User: My starting design is an 88-residue minibinder against a helix-turn-helix domain-containing protein from Lactobacillaceae.

Target: MSKEYLTFKEAMSYMGFTTYDSLRKTIKQGLPVIKFGNSKRISKTAIDEFMQAHTVQAHPSKAVVNHD

Starting design: MLSKKKIKKFFRKTIKIANFARKNFSKKTMIKILRKLIIITSKFIKKNLPNVPSDRVPTLKEVEEKSDEEVELSMQSYEKLMRDYINN

Modelled complex:
Amino acid sequence: MSKEYLTFKEAMSYMGFTTYDSLRKTIKQGLPVIKFGNSKRISKTAIDEFMQAHTVQAHPSKAVVNHD
Amino acid sequence: MLSKKKIKKFFRKTIKIANFARKNFSKKTMIKILRKLIIITSKFIKKNLPNVPSDRVPTLKEVEEKSDEEVELSMQSYEKLMRDYINN
């Protein structure tokens, strides 16, 4: 089973961010963060929903099936 | 506002303190030091580099609410800004 709740470093890798500043700005824009005691995690589902809601692309390689 | 030379001196000292803390203390003590450095550095940047885009100075409560990972990542981000300033 794939890991659902990611650390910030894992979330950065999942989202393709090389700097923490990119993740930090995304969190400020509304990406949900879950507290577990003294730790914080970000769910993969929250990332997917956030990215879908903030994506405006004419040609995502997976989203447009229009040649047929 | 301090001169560029004095700003670089402060940044070099701050980076040295952070590195010393990472090498010489337990993780818990190192994180406590970094929480304090985040506040100090944020205040210094807002006062002496007001034209640099940066987050507002966090409150003590906000810094205490950061996870240990957030503290490390935040301080690393400040250190990058400081190194870039020193080298340019």

How does it sit?

Advisor: Every structure and binding outcome here is computed, not measured. In the binder's fourth helix, E69, E70 and L73 gather around target F8, with L73 also reaching target Y20. Binder E65 and E70 hold target K40, while binder loop residue D55 pairs with target R24 and K28.

User: Binder E69 lies against target F8 and hydrogen-bonds to the backbone of F8 and K9. How does E69Q look for binding?

Advisor: Poor; predicted binding deteriorates, and no reliable pose emerges. Neutral glutamine probably accepts those backbone hydrogen bonds less well than a charged carboxylate.

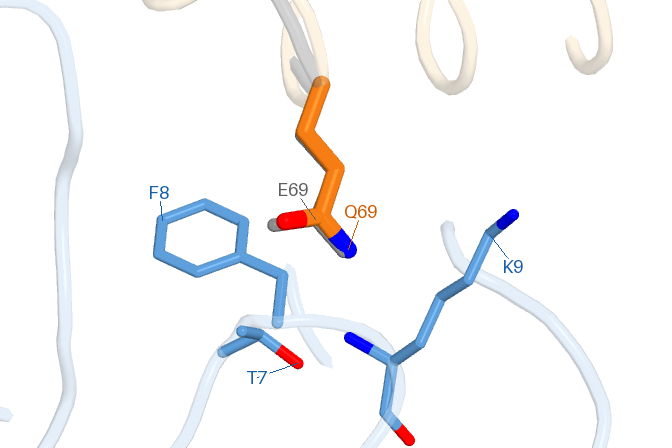
E69Q on the earlier pose near target T7, F8 and K9, with the old side chain gray, the new one orange and target residues blue. Dashes in these pictures mark polar contacts in a single prediction; the discussion ignores those that don't recur across predictions.

User: Binder D55 forms salt bridges with target R24 and K28. Does the D55Q variant hold on as well?

Advisor: Yes, about as well, by prediction. Q55 makes no lasting target contact, so those bridges seem dispensable. The starting design remains the incumbent.

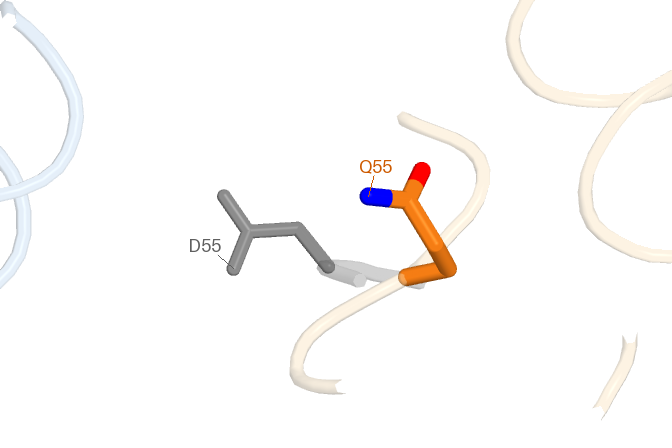
D55Q, with the old binder laid onto the new pose and no target residue close enough to draw.

User: In helix 4, L73 rests against target F8 and Y20, and S77 grazes target Y20 and D21. How does L73F with S77I fare?

Advisor: It is predicted to fare worse, with no dependable placement. The larger side chains may crowd the interface, though neither can be blamed alone.

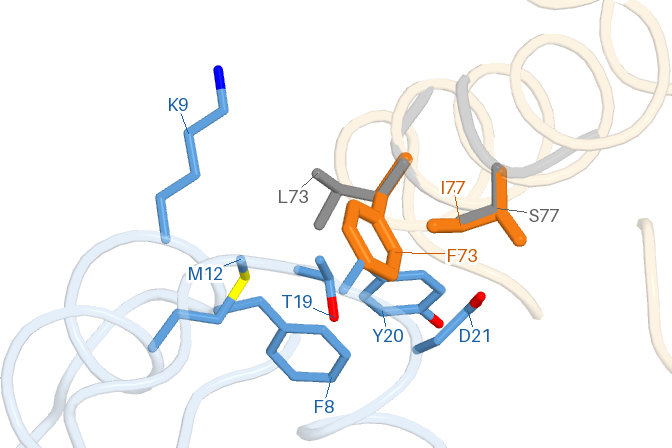
L73F and S77I on the earlier pose, near target F8, M12, Y20 and D21.

User: Binder E70 presses against target F8 and K40, forming a salt bridge with the lysine. Any benefit from E70A?

Advisor: None. It is a predicted liability, and the pose is uncertain. Alanine lacks both the charge and the reach, either of which could matter.

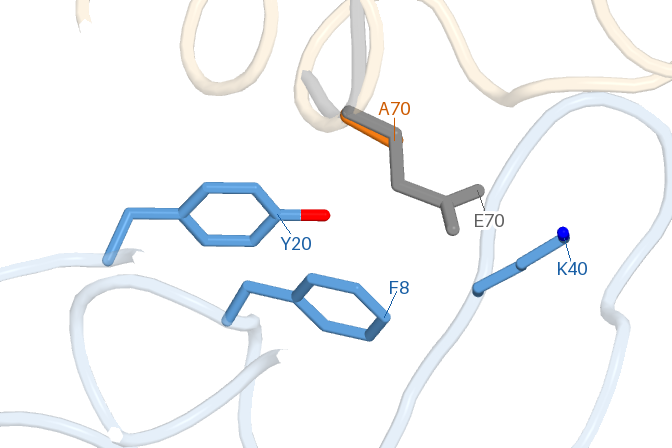
E70A on the earlier pose, near target F8, Y20 and K40.

User: S74, in helix 4, only brushes target Y20. How does S74P affect the bound state?

Advisor: The modelled bound state is destabilised, with no trustworthy pose. Proline lacks a backbone NH and probably distorts the main binding helix.

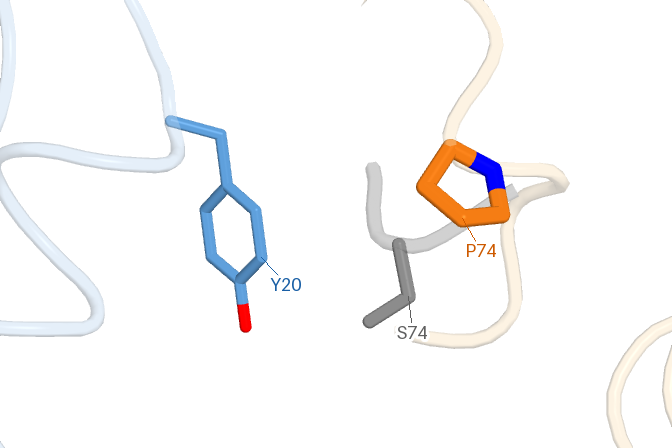
S74P on the earlier pose, beside target Y20.

User: Back at binder E70, with its contacts to target F8 and K40, does E70D tend to improve or spoil binding?

Advisor: It tends to spoil predicted binding, leaving the placement unresolved. Aspartate keeps the charge but is one carbon shorter. Taken with E70A, this suggests that glutamate's length matters.

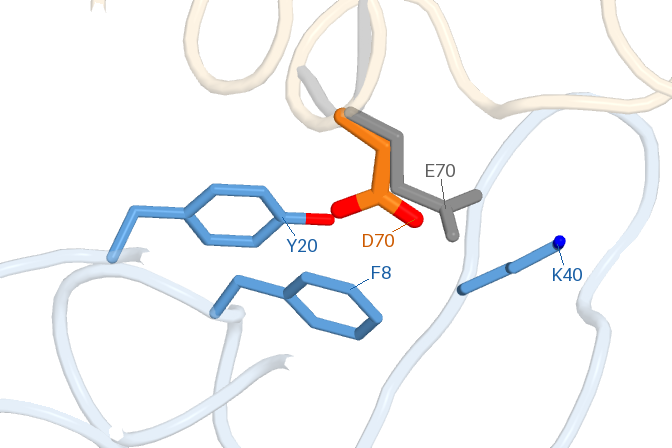
E70D on the earlier pose, near target F8, Y20 and K40.

User: F25 sits in a binder loop without consistent target contact. How does F25L look?

Advisor: Promising: predicted binding improves, and this variant becomes the incumbent. L25 makes no consistent contact either, so the contacts do not explain the gain.

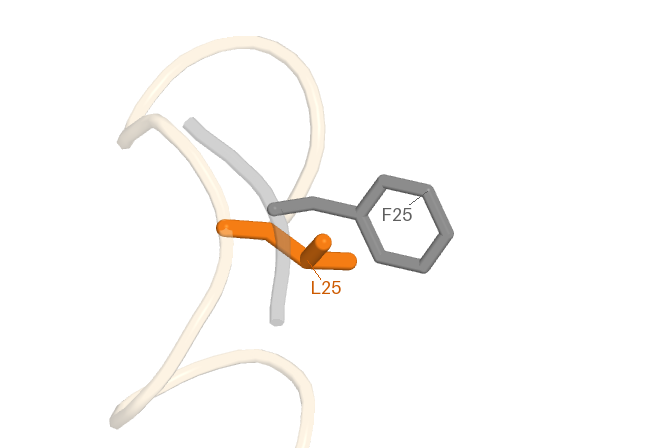
F25L, with no target residue close enough to draw.

User: In this incumbent, E65 in helix 3 only grazes target K40. Does E65Y hold on as well?

Advisor: No, it is expected to hold on less well. Y65 still just grazes K40, and the pose shifts. Losing negative charge near the lysine, or adding bulk, may be responsible.

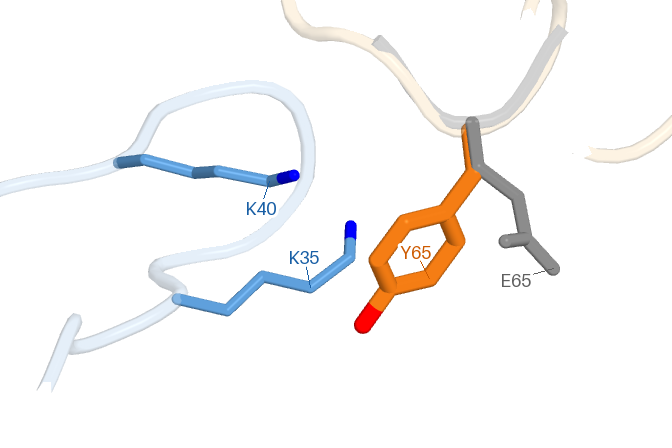
E65Y near target K35 and K40.

User: In helix 4, D68 brushes target N38, while E70 holds target F8 and K40. How does D68E with E70D fare?

Advisor: Far worse in the predictions, with no convincing pose. E70D already hurt alone on the starting design, making it a likely contributor. The effect of D68E is not isolated.

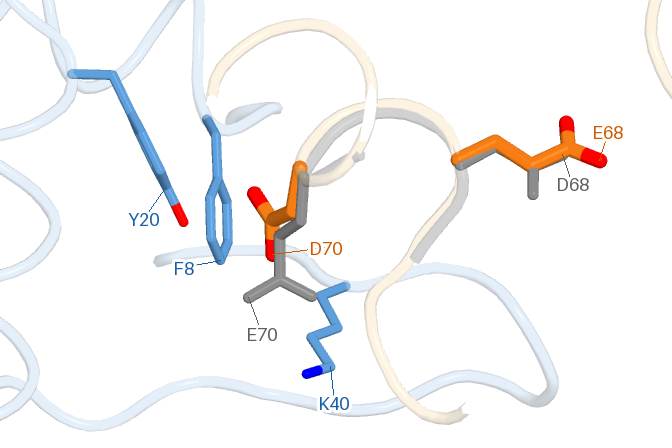
D68E and E70D on the earlier pose, with target F8, Y20 and K40.

User: Binder L73 now nestles against target M12 and Y20. Any benefit from L73H?

Advisor: None. It is a large predicted liability, and the binder finds no reliable position. Polar histidine probably suits this greasy patch poorly. Its ring shape might also matter, since the variant containing L73F lost ground too.

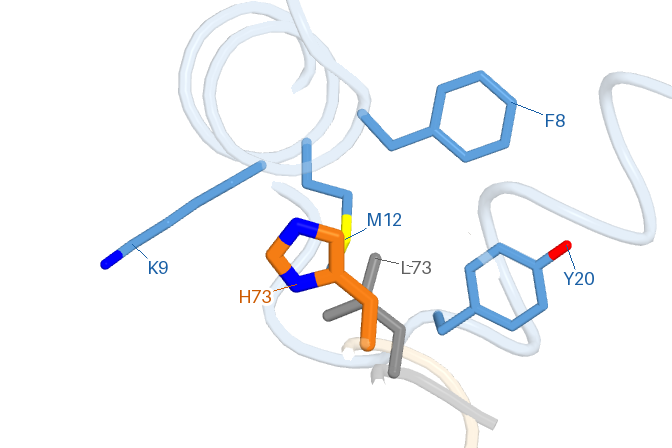
L73H among target F8, K9, M12 and Y20.

User: M30 in helix 2 has no persistent target contact, and binder D55 now forms a salt bridge with target R24. What do M30L and D55S together do to the bound state?

Advisor: The modelled bound state is stabilised, and both changes join F25L in the incumbent. S55 makes a backbone hydrogen bond with target R24. Salt bridges appear from binder R56 to target D21 and from binder E62 to target R24, although binder K66 also brings its positive charge near that arginine. The loop may be settling more favourably, but neither change earns the credit alone.

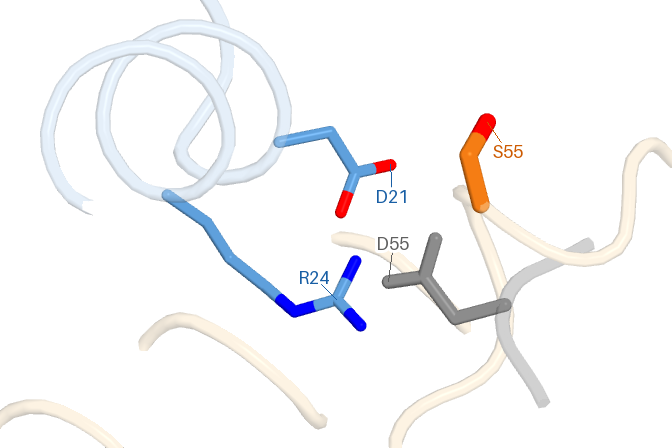
D55S near target D21 and R24.

User: Binder loop residue K66 hydrogen-bonds to target Y20 while sitting near target R24. Does K66P improve or spoil binding?

Advisor: It is predicted to spoil it. P66 only skims target K40, and binder E64 gains a backbone hydrogen bond to that lysine. Losing the Y20 contact and stiffening the loop probably outweigh any relief from repulsion.

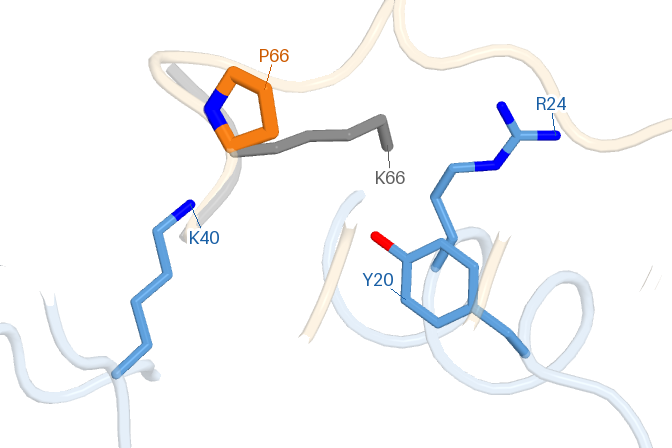
K66P with target Y20, R24 and K40.

User: How does K66F look, replacing that same lysine beside target Y20 and R24?

Advisor: Promising: computed binding improves, and K66F joins the incumbent. F66 lies against both Y20 and R24. Binder L73 regains target F8, and binder S77 trades its hydrogen bond with target D21 for one with the Y20 backbone. Proline also removed the charge, so the ring's packing probably makes the difference.

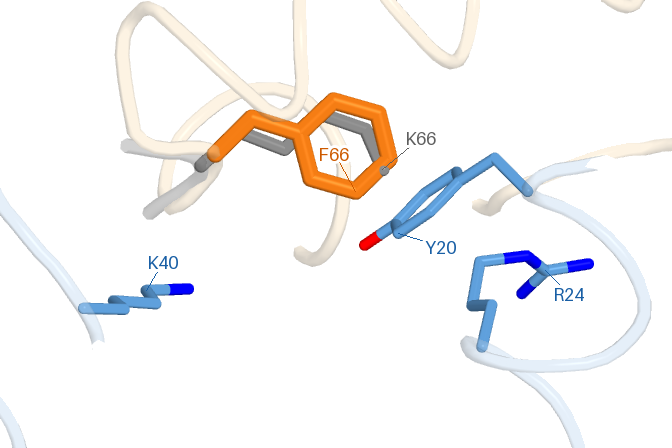
K66F with target Y20, R24 and K40.

User: Binder S74 now rests against target Y20. Does S74R hold on as well?

Advisor: No, its predicted hold is far weaker. R74 keeps the Y20 contact but puts positive charge near target R24. Binder S55 and E62 lose their bonds to R24, and binder R56 loses its bridge to target D21. Repulsion and bulk plausibly disrupt this network.

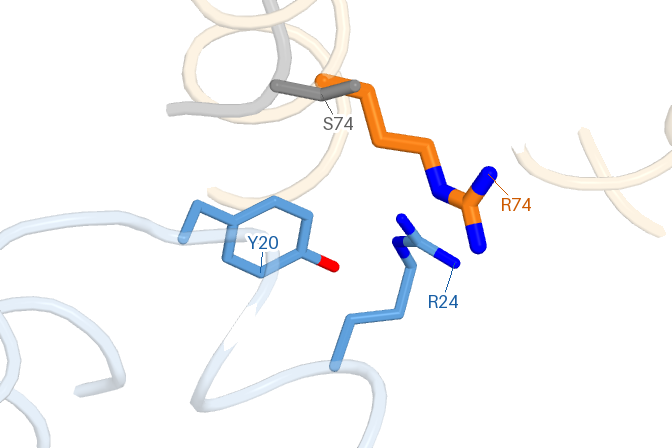
S74R near target Y20 and R24.

User: Binder S55 has a backbone hydrogen bond with target R24, and binder F66 covers target Y20 and R24. How does S55T with F66L fare?

Advisor: It is predicted to fare far worse, without a credible pose. Leucine lacks the flat aromatic face, and branched threonine could strain the loop, but their effects cannot be separated.

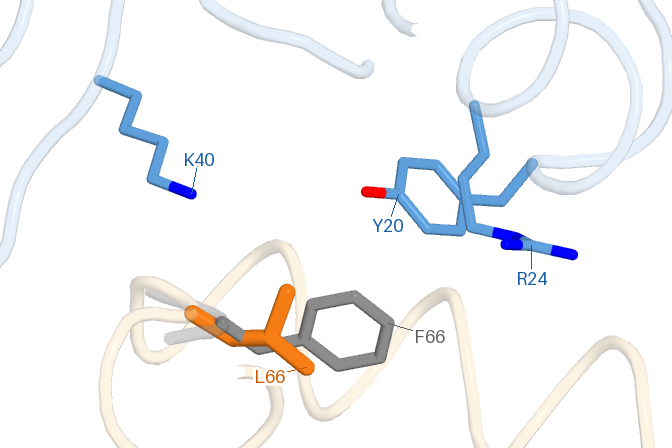
F66L on the earlier pose, near target Y20, R24 and K40.

User: E62 in helix 3 forms salt bridges with target R24 and K28. Any benefit from E62D?

Advisor: No real benefit or harm is predicted, so the incumbent keeps E62. D62 retains both bridges, perhaps because its long, flexible partners accommodate a shorter acid.

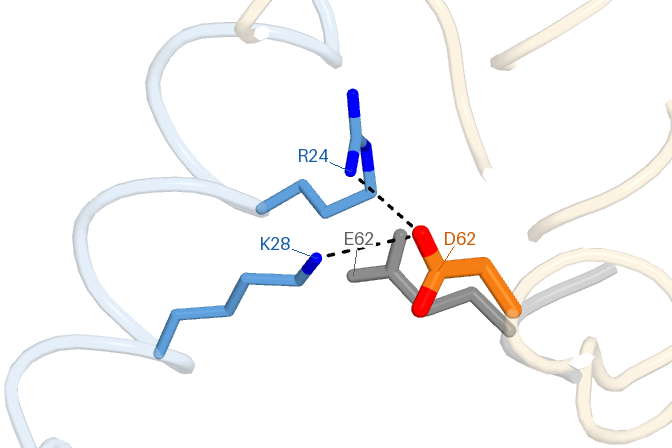
E62D with target R24 and K28.

User: Which design comes out best overall?

Advisor: The one carrying F25L, M30L, D55S and K66F. Its predicted binding is far better than the starting design's, and its interface is modelled with confidence.

Final design: MLSKKKIKKFFRKTIKIANFARKNLSKKTLIKILRKLIIITSKFIKKNLPNVPSSRVPTLKEVEEFSDEEVELSMQSYEKLMRDYINN

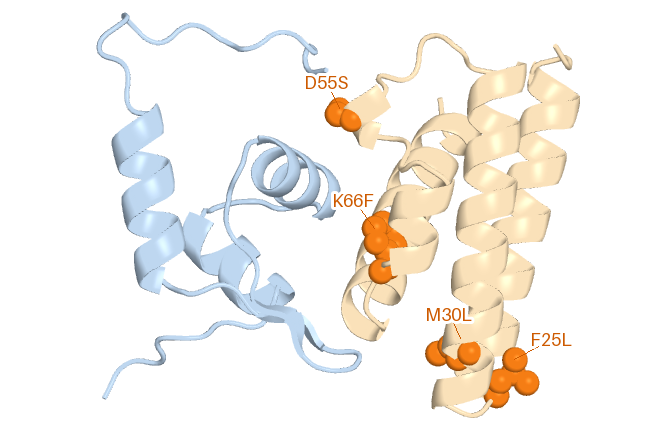
The whole final complex, with the target pale blue, the binder pale orange and the changed side chains as orange spheres.

User: What does this target want from a binder?

Advisor: The predictions favor an unbroken helix across target F8, M12 and Y20. On it, they favor glutamate at 69 for the backbone of target F8 and K9, glutamate at 70 to reach target Y20 and K40, leucine at 73 for the hydrophobic patch, and a small residue such as serine at 74.

Around target R24, they favor an aromatic ring at binder position 66, with either acid serving at 62. Binder S55 and R56 add polar contacts to target R24 and D21, though serine's advantage appears only together with M30L. Leucine at 25 helps for reasons the contacts leave open.

They argue against neutralising E69, shortening E70, histidine at 73, tyrosine at 65, proline at 66 or 74, and positive charge beside target R24.